The binder covers a broad, mostly helical surface of the flagellar secretion chaperone FliS from Gammaproteobacteria, where nonpolar patches are bordered by charged side chains. It is an 85-residue minibinder that meets this surface with four helices and a loop.

Target sequence: MADADVYKALRQYGEVRLRSEVERASPHRLIQMLMEGALDKIRTARLHMQRGNRAEKARHVSWAIAIVEGLQQALDMERGGEIAANLDQLYDYMQRRLVLANMENDPALLDEVEGLLREIKEAWDAVPALLEREAGAAAAAQAGGR

Starting binder sequence: MSEERIERFRGLSEEEQIEEVKKILESNDEDPDYELLIFLVILKFGDPEEREAVLFGLAAASGPSNKKDPGYKRLVFFVRKFLLD

Predicted starting complex, target first:
């Protein structure tokens, strides 16, 4: 009972923190949050699938599909060139595989999409450090090249 | 690229995926899926230098670069809709 009350308070606190974070978030962080959310929904769907809770499984799969669609719609096809085209195709593929996973009640298809999305997210998470390193290198080159 | 091509490729072992991409690079053939397959291999197995090119592309591709970009409000809307309510 005390543990349930603490859990509810922590969940409510976590919701307030998330709402505040969105208001301050960089574009990069917003994309991270969508990827994290989609992964969470896929993992939760797998748990419901394992437990035979098909209604909640379907709800969470549909939720993941919507988030992946949001990632796809966020793409900048003009600046992103071939990488944006590649991501567009991969996000479309993930959505189709999630639909099939839901129809077939197939956890292997959930695992496939989770793996692919995790690979994309790991690369995305590495972008800020790369951009910071490039900014420092450019500054050093200008200082040295004078 | 068709769903069937991606599914078949992702179903290959790691060694087979790498070998398929090596064949495409060595043949210099016009494979319509070549860029996507190379992207997948670099994303998963690339060394730091290969991954840097992908990371620069991700930075350019993934949406607004700052809060003044036209897409930023749209992205905030998606996050609120799908993650908060």

Nothing here is measured: the structures are computed, and each effect on binding is a prediction from the modelled interface. Each candidate carries one or two swaps in the binder and is compared with the parent, the best design up to that point.

## Candidate 1

L75->Q replaces a helix 5 leucine that rests against target P27, L30 and I31. The swap is predicted to push binding sharply downward, and no reliable complex emerges. A polar amide probably suits this nonpolar patch poorly.

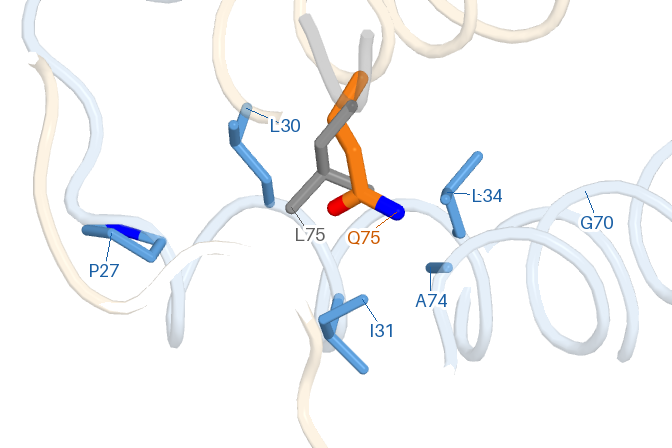
L75->Q near target P27, L30 and I31, with the old side chain gray, the new one orange and target residues blue. In every panel, a dashed line is a polar contact in that particular model; the text follows the consensus of the predictions, so the two can differ.

## Candidate 2

R10->Q is paired with L75->A. In helix 1, R10 touches target L116 and forms a salt bridge with E119, while binder L75 covers target P27, L30 and I31. The binder is expected to lose affinity relative to the parent, and its placement is uncertain. Either the lost charge or the reduced nonpolar bulk could be responsible.

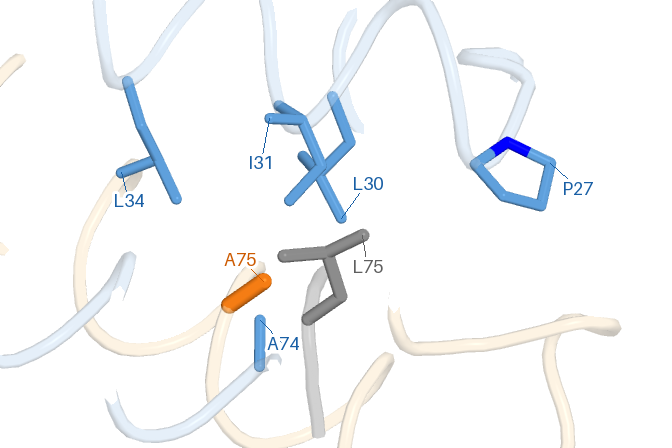
L75->A near target P27, L30, I31, L34 and A74.

## Candidate 3

L55->V alters a helix 4 contact with target A123, A126, V127 and L130, and K67->I replaces a loop lysine hydrogen-bonded to the backbone of target R24. The modelled complex is likely looser than the parent's. Valine keeps the same neighbors, but isoleucine finds no stable partner. Elsewhere, binder K44 loses its salt bridge to target E119, while binder S2 and E7 gain contacts with target Q89 and Y93. The lost polar bonds may matter, though the swaps cannot be separated.

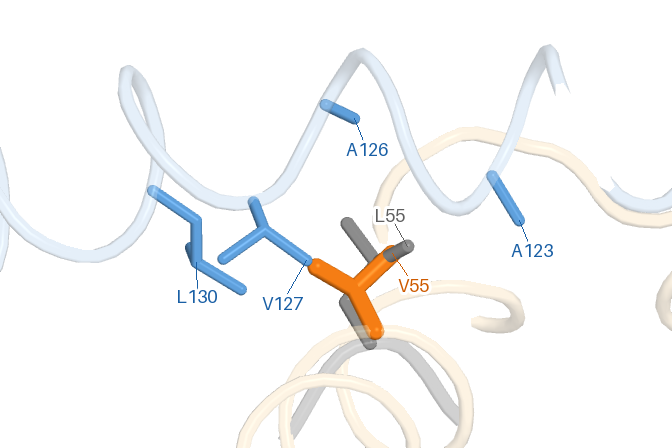
L55->V beside target A123, A126, V127 and L130.

## Candidate 4

L43->Y and L55->Y replace leucines lying along one target helix, the first against E119 and I120, the second against A123, A126, V127 and L130. Carrying both, the binder is predicted to attach far less firmly, with no dependable pose. One or both rings may be too bulky for the space between the helices.

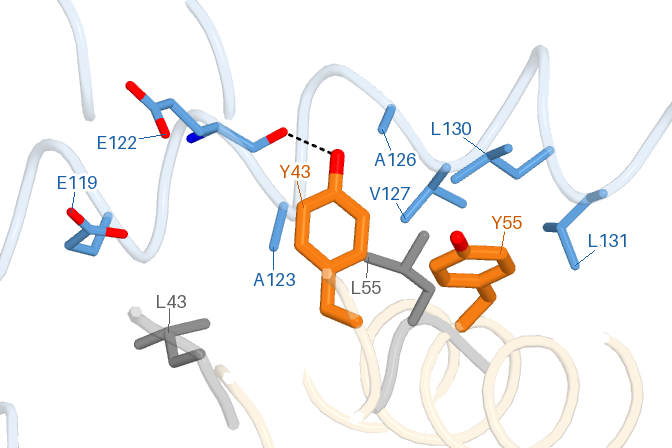
L43->Y and L55->Y along the target stretch that includes E119, A123, V127 and L130.

## Candidate 5

N66->M changes a loop asparagine that only grazes target P27. The swap drives computed binding steeply downward, and the binder's position becomes uncertain. So slight a contact does not explain the result; asparagine may instead help shape the loop.

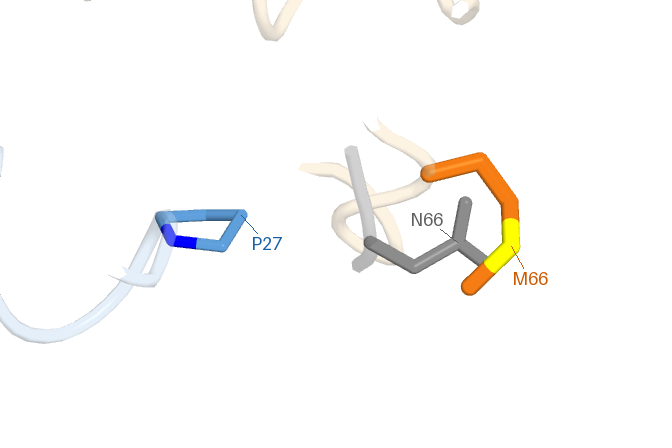
N66->M beside target P27.

## Candidate 6

E3->R comes with L40->M. In helix 1, E3 lies against target Y93 and R96 and forms salt bridges with R96 and R97; in helix 3, L40 touches target L90. A large loss in affinity is predicted, and no trustworthy complex forms. A positive charge facing the target's arginines is a plausible cause, although methionine may contribute.

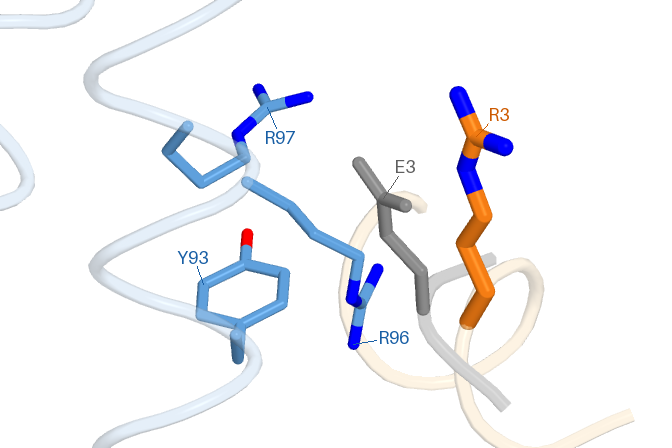
E3->R facing target Y93, R96 and R97.

## Candidate 7

E35->I removes a helix 3 glutamate that sits against the like-charged target E82. The computed complex is likely much looser than the parent's, and its arrangement is unresolved. Relieving the apparent repulsion brings no benefit, perhaps because a branched, nonpolar side chain fits this polar edge badly.

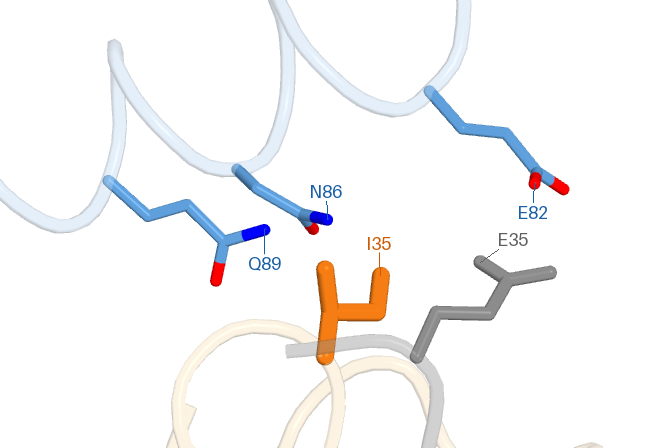
E35->I, overlaid on the earlier design's pose, near target E82, N86 and Q89.

## Candidate 8

A59->E is combined with L83->A. In helix 4, A59 lightly brushes target R79, W124, V127 and L131; in helix 5, L83 contacts target M33 and L34. This binder is expected to attach much less firmly and cannot be placed reliably. A charge in largely nonpolar surroundings, a gap left by the leucine, or both could account for this.

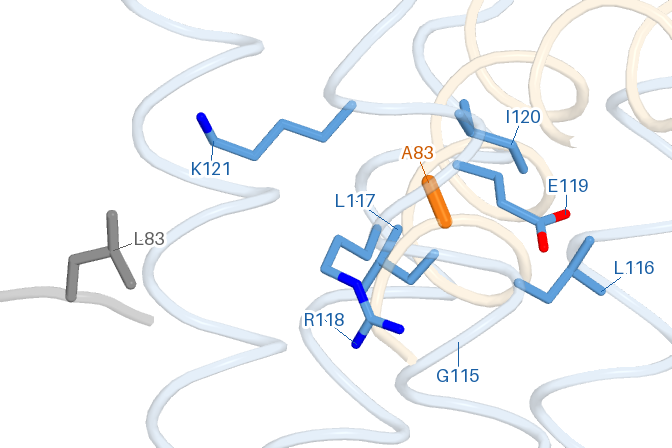
L83->A, overlaid on the earlier design's pose, with target residues G115 through K121 drawn.

## Candidate 9

F56->R replaces a helix 4 phenylalanine that leans on target L130, L131 and E134. The swap pushes predicted binding upward. Arginine gives up the leucine contacts and forms a salt bridge with target E134, suggesting that charge pairing is worth more than an aromatic ring at this rim. The candidate becomes the parent.

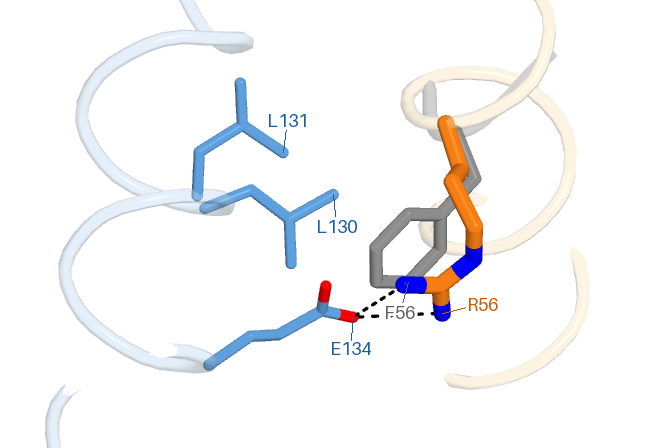
F56->R beside target L130, L131 and E134.

## Candidate 10

R10->K changes the residue that touches target L116 and pairs with E119, while E35->Y changes the one next to target E82. Modelled affinity falls far below the parent's, with no settled pose. Lysine keeps the charge but has less reach, and tyrosine adds bulk. The earlier result with isoleucine casts suspicion on position 35, though neither swap is isolated here.

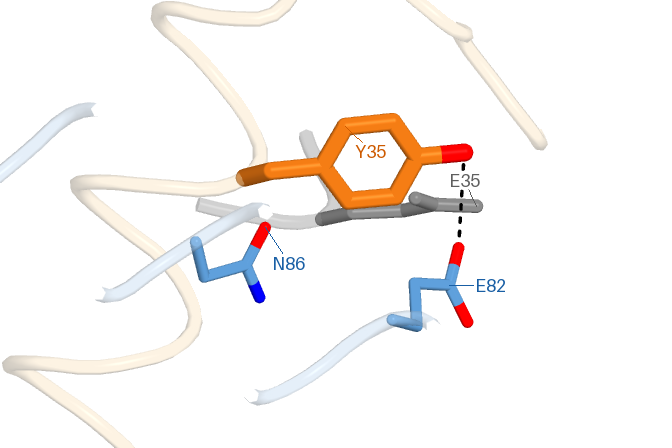
E35->Y near target E82 and N86.

## Candidate 11

I6->F enlarges a helix 1 residue in contact with target Y93. The predicted complex is about as tight as the parent's. Phenylalanine keeps that contact and also reaches target L90, so the site seems to accept a ring without rewarding it. The swap is not kept.

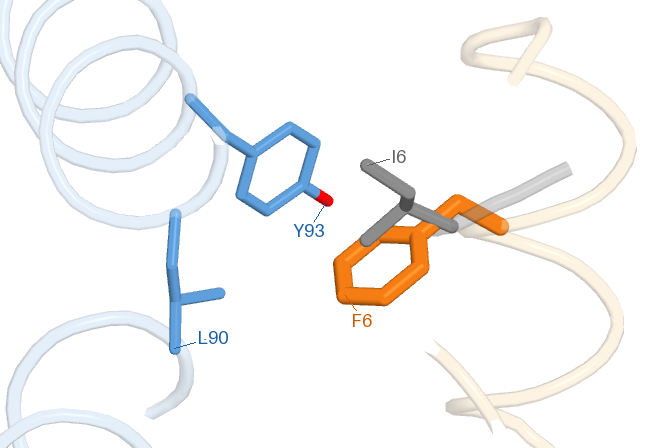
I6->F against target L90 and Y93.

## Candidate 12

N66->I returns to the loop residue that skims target P27. With this swap, the binder is expected to attach less firmly. Isoleucine makes no lasting target contact, and neighboring K67 loses its hydrogen bond to the backbone of target R24, although binder L75 picks up target P27. As with methionine, a nonpolar replacement may disturb the loop.

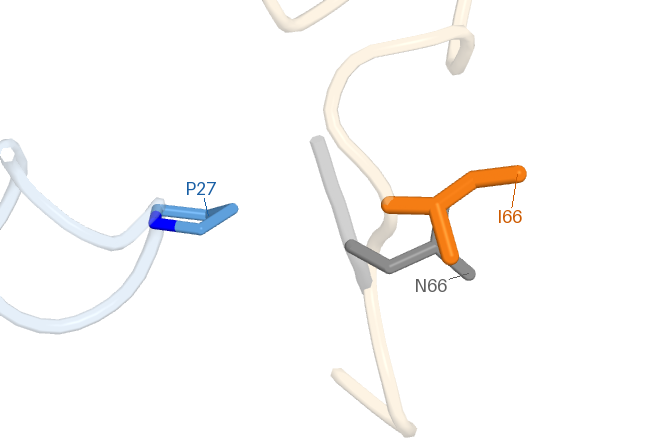
N66->I beside target P27.

## Candidate 13

L75->I rearranges the branching of a side chain that touches target L30 and I31 in the current parent. The swap moves computed binding downward. Isoleucine retains both neighbors, and binder R74 gains a hydrogen bond to the backbone of target Q73, so the contacts do not explain the decline. All the variants tried here are consistent with a site that prefers leucine's shape as well as its nonpolar character.

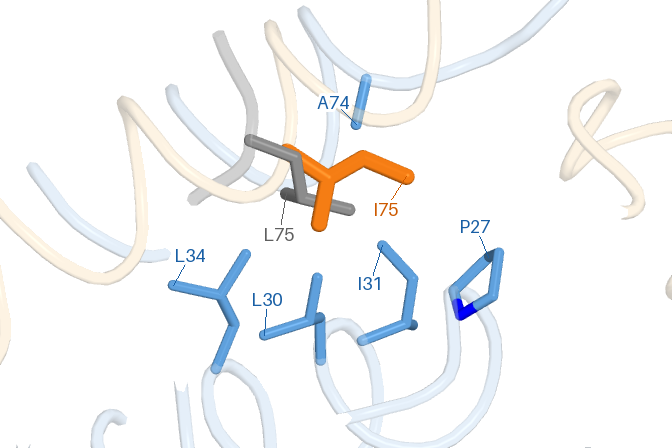
L75->I near target P27, L30, I31, L34 and A74.

## Candidate 14

L83->N puts an amide in place of the leucine that meets target M33 and L34. The binder is predicted to lose affinity relative to the parent. Asparagine leaves those residues and only brushes target W63. Nearby, binder L84 shifts from target L18 and R19 to L34, and binder V79 and K67 gain contacts with target M33 and R24. This rearrangement apparently cannot replace the leucine, a reading that also fits the earlier candidate with alanine here.

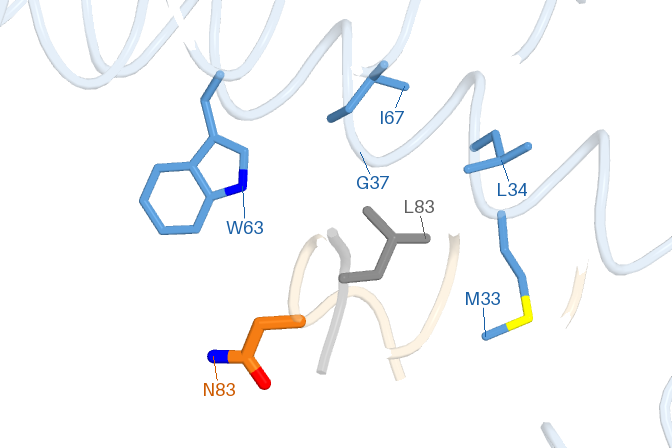
L83->N among target M33, L34, G37, W63 and I67.

## Candidate 15

E3->D shortens the acidic residue that contacts target Y93 and forms a salt bridge with R96. The modelled complex is likely tighter than the parent's. Aspartate preserves these interactions, while far away binder Y72 gains a hydrogen bond to the backbone of target E23 and binder L84 touches target V22. The local contacts do not explain the gain, though a shorter acid may hold the salt bridge with less flexibility. This candidate becomes the parent.

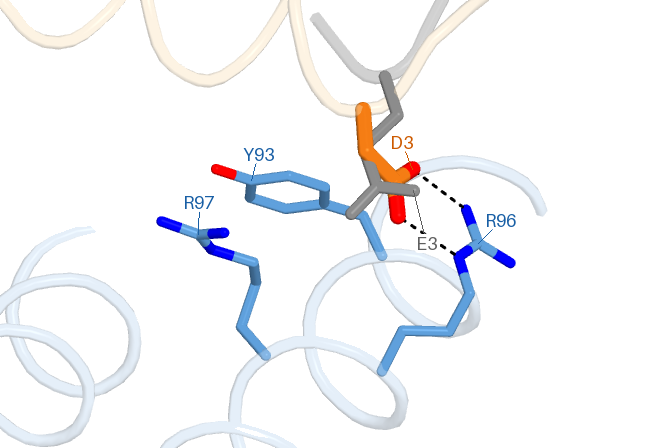
E3->D facing target Y93, R96 and R97.

## Candidate 16

A60->R replaces a helix 4 alanine whose backbone hydrogen-bonds to target R79, and L84->I changes a helix 5 contact with target V22. Carrying both, the binder is predicted to attach more firmly. Isoleucine spans target L18, R19 and V22, whereas arginine only skims target D76, R79 and G80. The hydrogen bonds from binder G63 to target R79 and from binder Y72 to target E23 disappear, and binder R80 approaches the like-charged target R19. Wider packing by isoleucine may outweigh these costs, but neither swap is tested alone. Both are kept.

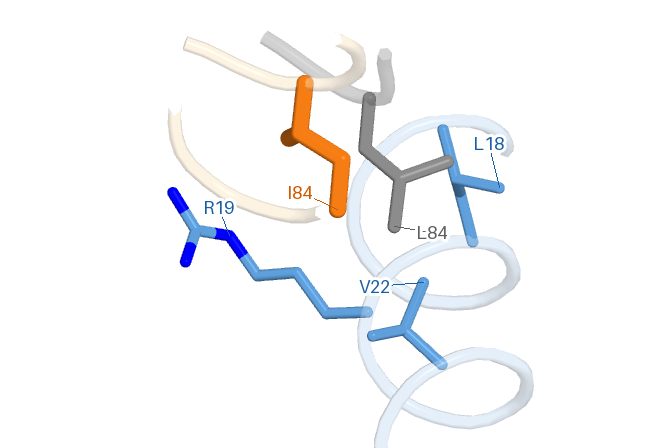
L84->I against target L18, R19 and V22.

## The resulting design

Candidate 16 is the best design overall, carrying E3->D, F56->R, A60->R and L84->I. Its interface is modelled with confidence, and its predicted binding is far stronger than that of the starting design.

Final binder sequence: MSDERIERFRGLSEEEQIEEVKKILESNDEDPDYELLIFLVILKFGDPEEREAVLRGLARASGPSNKKDPGYKRLVFFVRKFLID

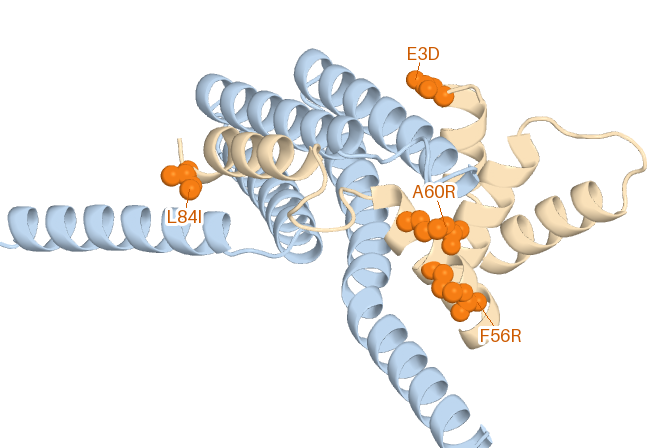
The final complex, with the target pale blue, the binder pale orange and side chains that differ from the start as orange spheres.

## What the target wants

The predictions favor nonpolar side chains of fitting shape across the center of the interface. Binder L75 on target L30 and I31, and binder L83 on target M33 and L34, have the clearest support, with I84 extending this patch. Binder L36, F39, L40, L43, L55 and L58 cover the target helices bearing L90 and A123, although none is tested alone.

At the edges, the predictions favor complementary charges: a short acid at binder position 3 for target R96, arginine at 56 for target E134, and the retained R10 and K44 for target E119. They disfavor polar or smaller residues at binder positions 75 and 83, even isoleucine at 75, and nonpolar replacements for E35 or N66. Paired swaps also suggest avoiding a positive charge at position 3, an acid at 59, and tyrosines at 43 and 55 together.